Scientist: The target is a bacterial arylsulfatase regulatory protein: MALTAEQLRIAAEIDAATQKLARAGQDDVTIFAGMADHMADFKWLMDVSKQGDMDELGRRFAGFHHYARILETIAAGIQSGAMKAPR

The starting minibinder is: MKVKIEDLFDPKKLEEYLDKIDDEFIKKQLTFIATQIKKAKDKKAKKELEKLMKEIIEEAIDGGLEEESEKKILKKLKKAHKIIDELLKKNK

Predicted starting complex, target first:
């Protein structure tokens, strides 16, 4: 299934914003916080996109892929015990 | 459902609240906010983030993640991220 013009436009915006923050030398946590204005658009992409669409967007847009992986890293942080109960 | 702010500092209690939320994106965002609250030194910012977390969790559990509920949650998440961005700038 082909990507829509709206999916491409929004992914490109997220890509550009993420790359700008990364090129300024910001770490992933700071990038994630700095992307506040793009969070709802990313959620929309997740909601309207098939997995193949998200994979293709990640292949086309390195910064979009980078943002998506920061989100996954936060989930892994929970599983690795970042929010672990005290002993 | 009422969320107690002191529970946000207890990883077990926080996980219990998060387990009631059926949206992985929202759960990941709350986890991020919780982590930043733990690191924050600015007492005013911590209190505001705690209030936002409480409100997001309550809305996610009570509102059933319907369209209007989701809009409210995303707005509060955006506000929390902007506070965290300010905190990270201050600390650097």
């Amino acid at each position: 299934m082909a990507l829509t013009a709206e999916q491409l436009r929004i992914a490109a915006e997220i890509d550009a914003a993420t790359q700008k923050l990364a090129r300024a030398g910001q770490d992933d946590v700071t990038i994630f916080a700095g992307m506040a204005d793009h969070m709802a658009d990313f959620k929309w992409l997740m909601d309207v996109s098939k997995q193949g669409d998200m994979d293709e967007l990640g292949r086309r847009f390195a910064g979009f892929h980078h943002y998506a992986r920061i989100l996954e890293t936060i989930a892994a942080g929970i599983q690795s015990g970042a929010m672990k109960a005290p002993r | 459902m009422k969320v107690k702010i002191e529970d946000l500092f207890d990883p077990k209690k926080l996980e219990e609240y998060l387990d009631k939320i059926d949206d992985e994106f929202i759960k990941k965002q709350l986890t991020f906010i919780a982590t930043q609250i733990k690191k924050a030194k600015d007492k005013k910012a911590k209190k505001e983030l705690e209030k936002l977390m409480k409100e997001i969790i309550e809305e996610a559990i009570d509102g059933g993640l319907e369209e209007e509920s989701e809009k409210k949650i995303l707005k509060k998440l955006k506000k929390a991220h902007k506070i965290i961005d300010e905190l990270l700038k201050k600390n650097k």

Colleague: Every structure and outcome here is computed, not measured.

Scientist: The first trial changes the binder with p.Lys12Glu, p.Lys78Val and p.Leu88Phe. Is that predicted to strengthen or weaken binding?

Colleague: To weaken it greatly, leaving no reliable pose. In helix 5, Lys78 forms a salt bridge with target Asp37, which valine cannot do, and Leu88 rests against target Val29 and Thr30. Lys12 has no steady contact. No single change can be blamed.

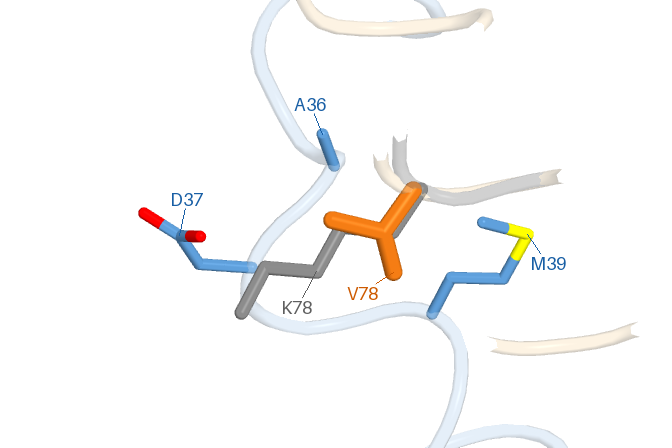
The p.Lys78Val change is overlaid on the earlier pose near target Ala36 and Asp37, with the old side chain gray, the new orange and target residues blue. Dashes in these pictures mark polar contacts in a single prediction; the discussion ignores those that don't recur across predictions.

Scientist: Would p.His81Leu leave binding unaffected?

Colleague: No, predicted binding rises, making this the incumbent. Leucine gives up histidine's hydrogen bond to the backbone of target Phe32, but keeps contact with target Phe32, Ala36 and Met39 and adds Ala33. That nonpolar patch probably suits a hydrocarbon side chain better.

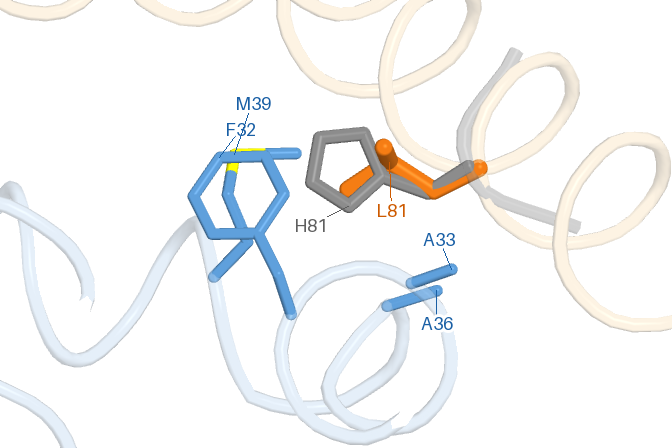
The p.His81Leu change is shown with target Phe32, Ala33, Ala36 and Met39.

Scientist: With p.Gln29Val and p.Phe32Tyr in helix 3, does the binder hold more tightly?

Colleague: Seemingly yes, by prediction, and both carry forward. Binder Val29 keeps glutamine's contact with target Phe32 and reaches target Met39. Binder Tyr32 loses contact with target Ala33, but its hydroxyl hydrogen-bonds to the backbone of target Val29. Either could contribute.

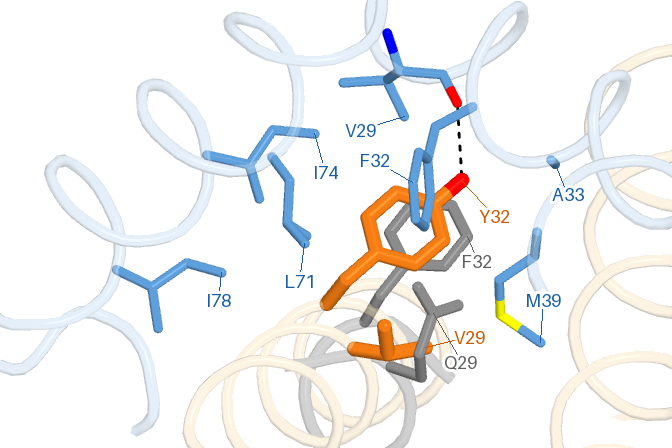
The p.Phe32Tyr and p.Gln29Val changes are shown with target Val29, Phe32, Met39 and Ile74.

Scientist: Do p.Leu14Glu, p.Phe25Leu and p.Leu77Ile do anything to binding?

Colleague: Yes, they weaken predicted binding sharply, and the pose shifts. Binder Phe25 lies against target Met39, Phe42, Lys43, Met46 and Leu71, whereas Leu25 holds none steadily. Binder Ile77 also loses target Met39. Leucine may be too small at 25, though Glu14, away from the interface, could disturb the fold.

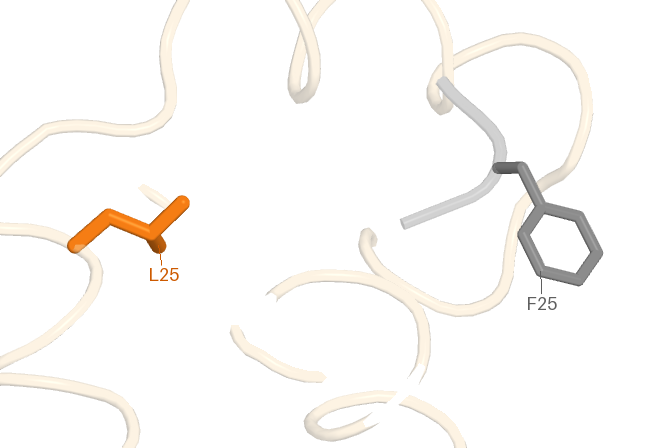
The p.Phe25Leu change is shown with the old binder overlaid on the new pose and no target residue close enough to draw.

Scientist: Which direction does binding move with p.Pro11Trp, p.Phe25Ala and p.Ala34Trp?

Colleague: Steeply downward in the prediction, with no dependable placement. Binder Pro11 and Ala34 have no steady target contacts, while alanine at 25 removes the ring covering the patch around target Phe42. That loss is a plausible cause, but the bulky tryptophans may also interfere.

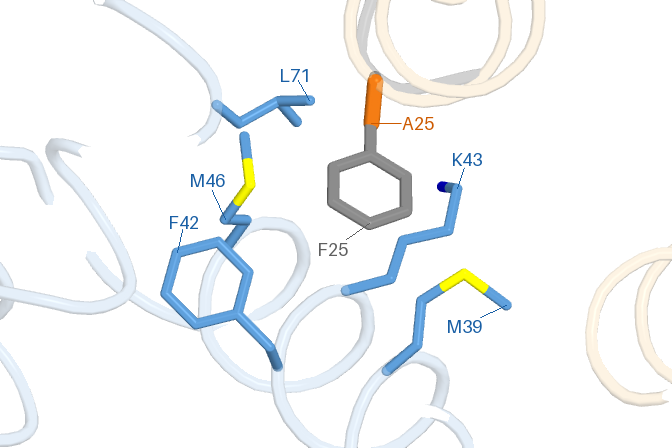
The p.Phe25Ala change is overlaid on the earlier pose near target Met39, Phe42 and Met46.

Scientist: Would p.Tyr32Phe strengthen the grip?

Colleague: No, predicted binding stays roughly level, and the incumbent keeps tyrosine. The hydrogen bond disappears, but the ring still meets target Val29, Phe32 and Ile74. The hydroxyl therefore looks dispensable, suggesting that the earlier gain owes more to p.Gln29Val.

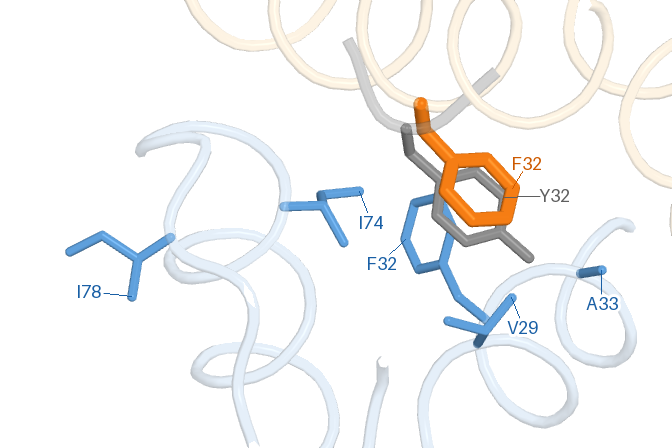
The p.Tyr32Phe change is shown with target Val29, Phe32 and Ile74.

Scientist: Is p.Lys38Glu predicted to strengthen or weaken binding?

Colleague: Neither; it stays about the same, and the change is not kept. Neither side chain touches the target steadily from this spot in helix 3, which probably explains why reversing the charge matters little.

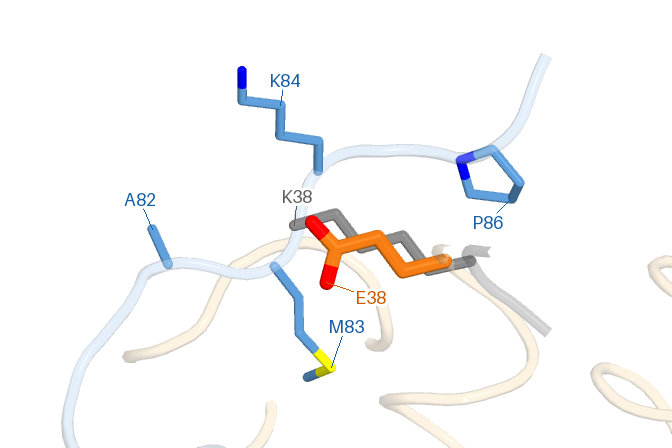
The p.Lys38Glu change is shown with target Ala82, Met83, Lys84 and Pro86.

Scientist: Would p.Phe9Lys, p.Tyr17Phe and p.Phe25Trp leave binding unaffected?

Colleague: No, computed binding rises, giving a new incumbent. Binder positions 9 and 17 make no steady contact before or after. Trp25 meets the same target residues as phenylalanine, and its larger ring may cover them more fully. Elsewhere, binder Tyr32 gains target Leu71 and binder Leu74 gains target Ala40, while a few other contacts lapse. The credit stays with the group.

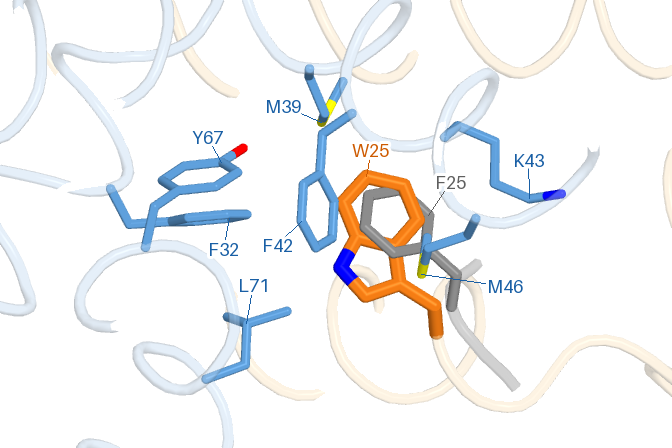
The p.Phe25Trp change is shown with target Met39, Phe42, Lys43, Met46 and Leu71.

Scientist: Does a variant with p.Val29Phe, p.Lys78Arg and p.Leu88Ser hold more tightly?

Colleague: Seemingly not; the predicted grip loosens drastically, and placement becomes uncertain. Arginine preserves the positive charge facing target Asp37, but that is not enough here. Phenylalanine may crowd target Phe32, and serine offers little nonpolar surface to target Val29 and Thr30.

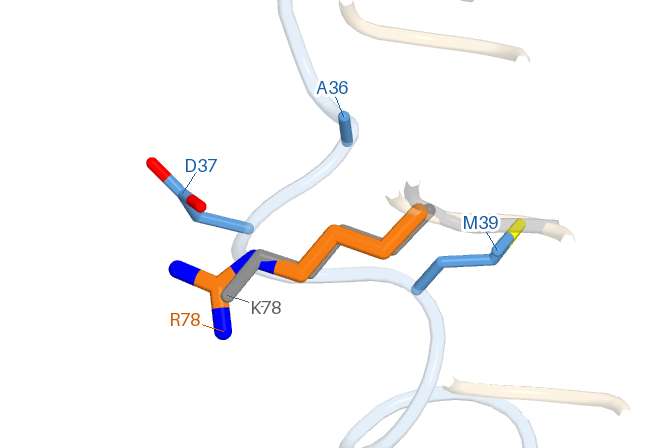
The p.Lys78Arg change is overlaid on the earlier pose near target Ala36 and Asp37.

Scientist: Does p.Lys78Phe alone do anything?

Colleague: Yes, it greatly weakens predicted binding, leaving no trustworthy pose. Lysine lays its chain along target Ala36 and pairs its charge with target Asp37. A rigid, uncharged ring cannot do both, so lysine's shape and charge may each matter.

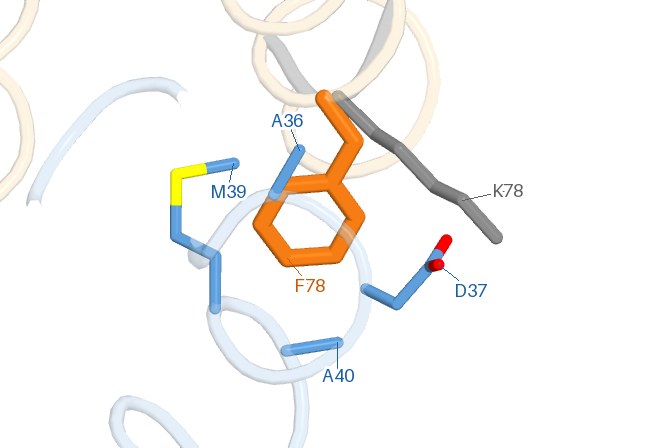
The p.Lys78Phe change is overlaid on the earlier pose near target Ala36, Asp37 and Ala40.

Scientist: Which way does binding move with p.Leu74Ile and p.Ile84Gln?

Colleague: Far downward, by prediction, with no settled arrangement. In helix 5, Leu74 touches target Ala40 and Lys43, and Ile84 touches target Ala33. Isoleucine branches closer to the backbone and may fit poorly, while glutamine brings a polar group to a nonpolar contact. Their effects cannot be separated.

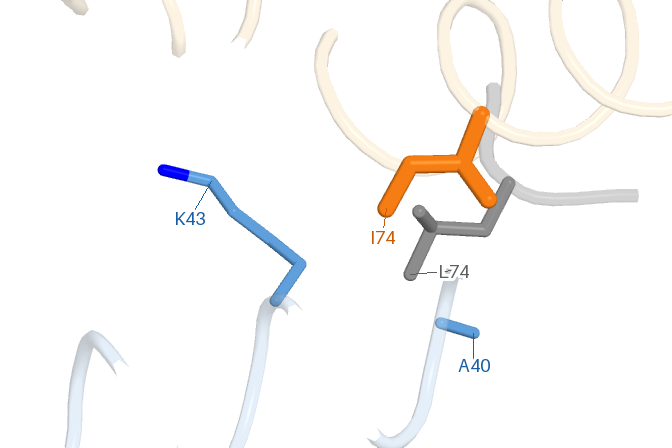
The p.Leu74Ile change is shown with target Ala40 and Lys43.

Scientist: Would p.Leu74Phe, p.Leu77Gln and p.Leu81Glu strengthen the grip?

Colleague: No, the modelled grip is much weaker and the pose unreliable. These leucines line one face of helix 5, with Leu77 and Leu81 both against target Met39. Polar replacements there probably cost hydrophobic contact, and glutamate risks burying a charge. Phenylalanine at 74 also alters the fit.

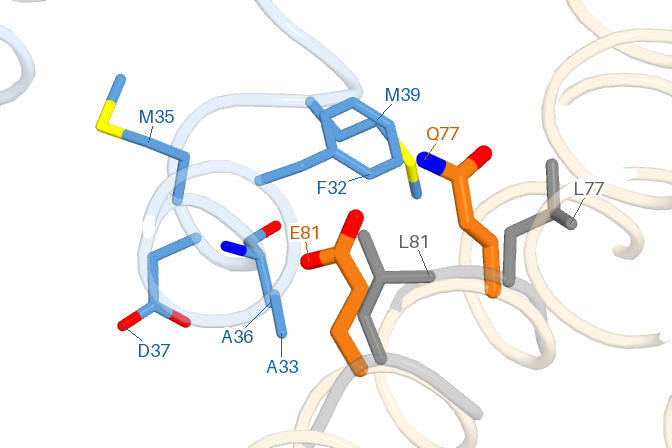
The p.Leu81Glu and p.Leu77Gln changes are overlaid on the earlier pose near target Phe32, Ala36 and Met39.

Scientist: Are p.Trp25Phe and p.Asp85Leu predicted to strengthen or weaken binding?

Colleague: To weaken it, so the incumbent stands. Binder Phe25 keeps tryptophan's partners, and binder Leu85 adds target Gly34 alongside Ala33, though binder Tyr32 loses target Leu71. The contacts don't clearly explain the drop. It fits a preference for tryptophan, but Leu85 could be responsible.

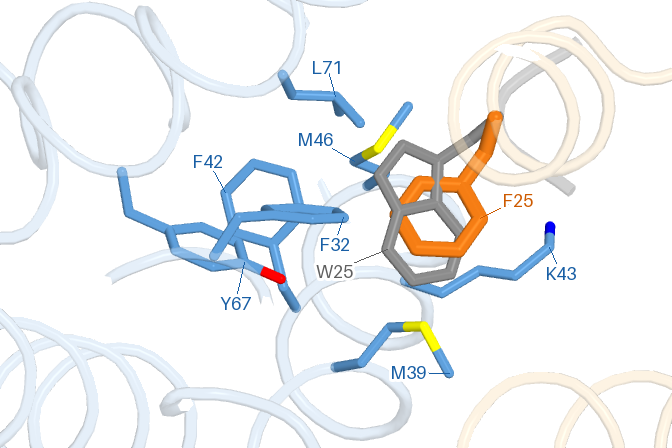
The p.Trp25Phe change is shown with target Met39, Phe42, Met46 and Leu71.

Scientist: Would p.Tyr32Trp and p.Leu74His leave binding unaffected?

Colleague: No, predicted binding plunges, and no convincing pose emerges. Binder Tyr32 sits among target Val29, Phe32, Leu71 and Ile74, where tryptophan may be too large. Histidine also puts a polar ring where leucine meets target Ala40 and Lys43. Either could be at fault.

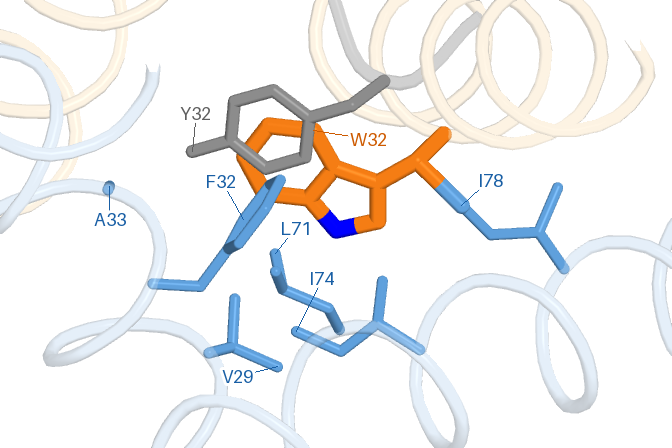
The p.Tyr32Trp change is shown with target Val29, Phe32, Leu71 and Ile74.

Scientist: Does p.Leu81His make the binder hold more tightly?

Colleague: Seemingly not; the predicted grip is far looser, with no assured placement. This lone change supports leucine against target Phe32, Ala36 and Met39. The starting design does find a pose with histidine, so its cost apparently depends on the surrounding sequence.

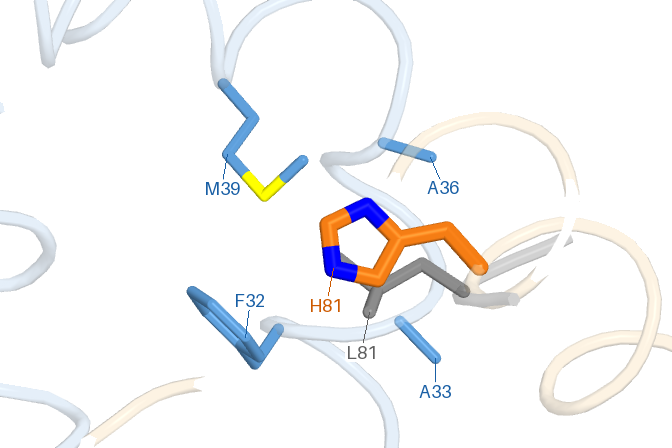
The p.Leu81His change is overlaid on the earlier pose near target Phe32, Ala36 and Met39.

Scientist: Do p.Glu70Lys, p.Leu81Phe and p.Lys82Ala do anything to binding?

Colleague: Yes, they weaken it severely in the prediction, leaving the pose unresolved. Binder Glu70 pairs with target Lys43, although it also sits near the like-charged target Asp47, and binder Lys82 pairs with target Asp37. Both salt bridges become impossible, and Phe81 may be too bulky, so the cause is ambiguous.

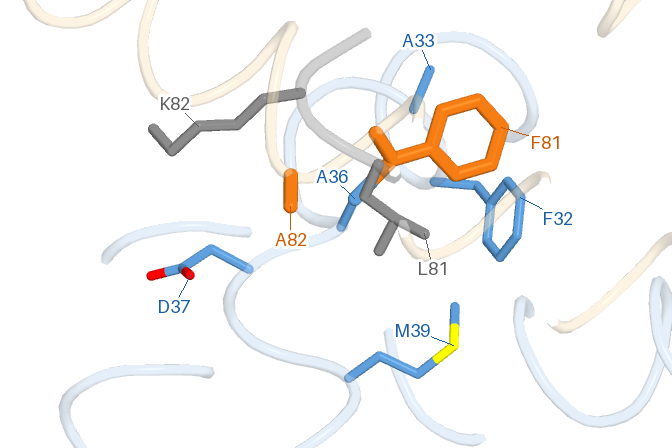
The p.Leu81Phe and p.Lys82Ala changes are shown with target Phe32, Ala36, Asp37 and Met39.

Scientist: Which direction does binding move with p.Trp25Phe, p.Tyr32Phe and p.Leu81Asn?

Colleague: Sharply downward, as modelled, and the pose shifts. Binder Phe25 retains its partners, while binder Phe32 loses the hydrogen bond and target Leu71. Binder Asn81 hydrogen-bonds to the backbone of target Phe32 but no longer nestles against that residue. As with histidine, that bond seems a poor substitute for leucine's fit, though the other changes may contribute.

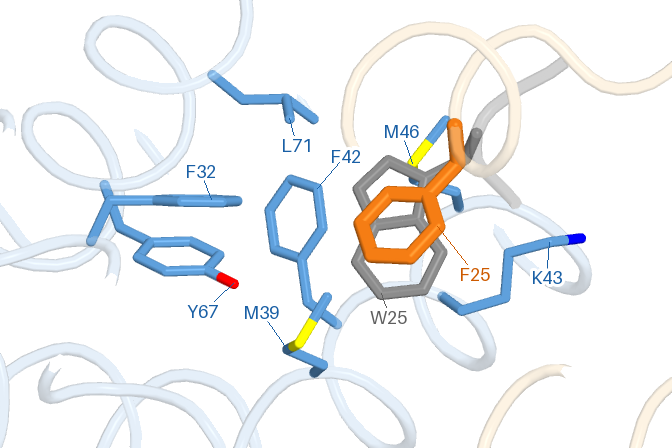
The p.Trp25Phe change is shown with target Phe42, Lys43, Met46 and Leu71.

Scientist: Would p.Val29Phe, p.Gln36Ser and p.Lys78Asn strengthen the grip?

Colleague: No, the predicted grip weakens greatly, without a credible pose. Binder Gln36 only grazes target Val29, so likelier causes are phenylalanine crowding target Phe32 or the short, neutral asparagine giving up the salt bridge to target Asp37.

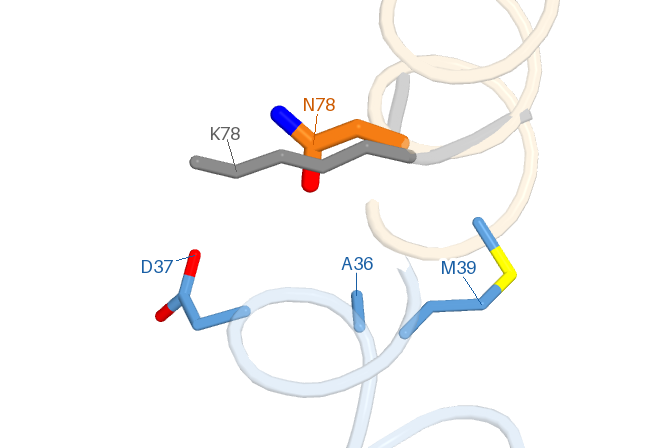
The p.Lys78Asn change is overlaid on the earlier pose near target Ala36 and Asp37.

Scientist: Which design is best overall?

Colleague: The incumbent carrying p.Phe9Lys, p.Tyr17Phe, p.Phe25Trp, p.Gln29Val, p.Phe32Tyr and p.His81Leu. It is predicted to bind far better than the start, with a confidently modelled interface: MKVKIEDLKDPKKLEEFLDKIDDEWIKKVLTYIATQIKKAKDKKAKKELEKLMKEIIEEAIDGGLEEESEKKILKKLKKALKIIDELLKKNK

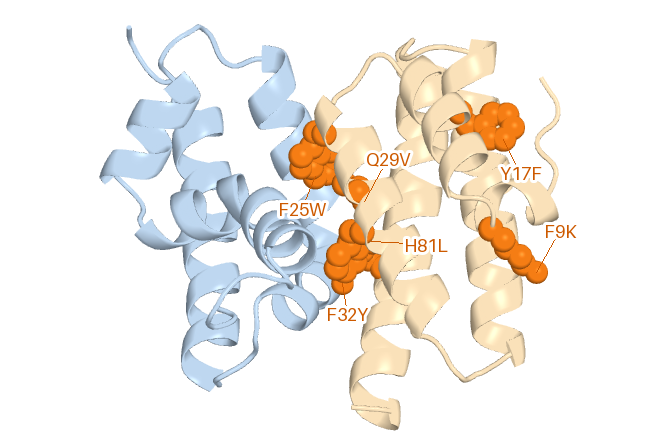
The whole final complex shows the target in pale blue, the binder in pale orange and side chains differing from the start as orange spheres.

Scientist: What does this target want from a binder?

Colleague: The predictions favor a nonpolar face on binder helices 3 and 5, bordered by complementary charges. Helix 3 does best with a large aromatic at 25, probably tryptophan, over target Met39, Phe42 and Met46. It also favors valine at 29, and tyrosine or phenylalanine at 32 beside target Val29 and Ile74.

In helix 5, the clearest preferences are leucine at 81, against target Phe32, Ala36 and Met39, and lysine at 78, facing target Asp37. Binder Leu74, Leu77, Ile84 and Leu88 look worth keeping, as do the salt bridges from binder Glu70 and Lys82, though these are only tested in combinations.

The predictions disfavor polar residues at 81 and replacing Lys78. More tentatively, they argue against shrinking the side chain at 25 or enlarging those at 29 and 32.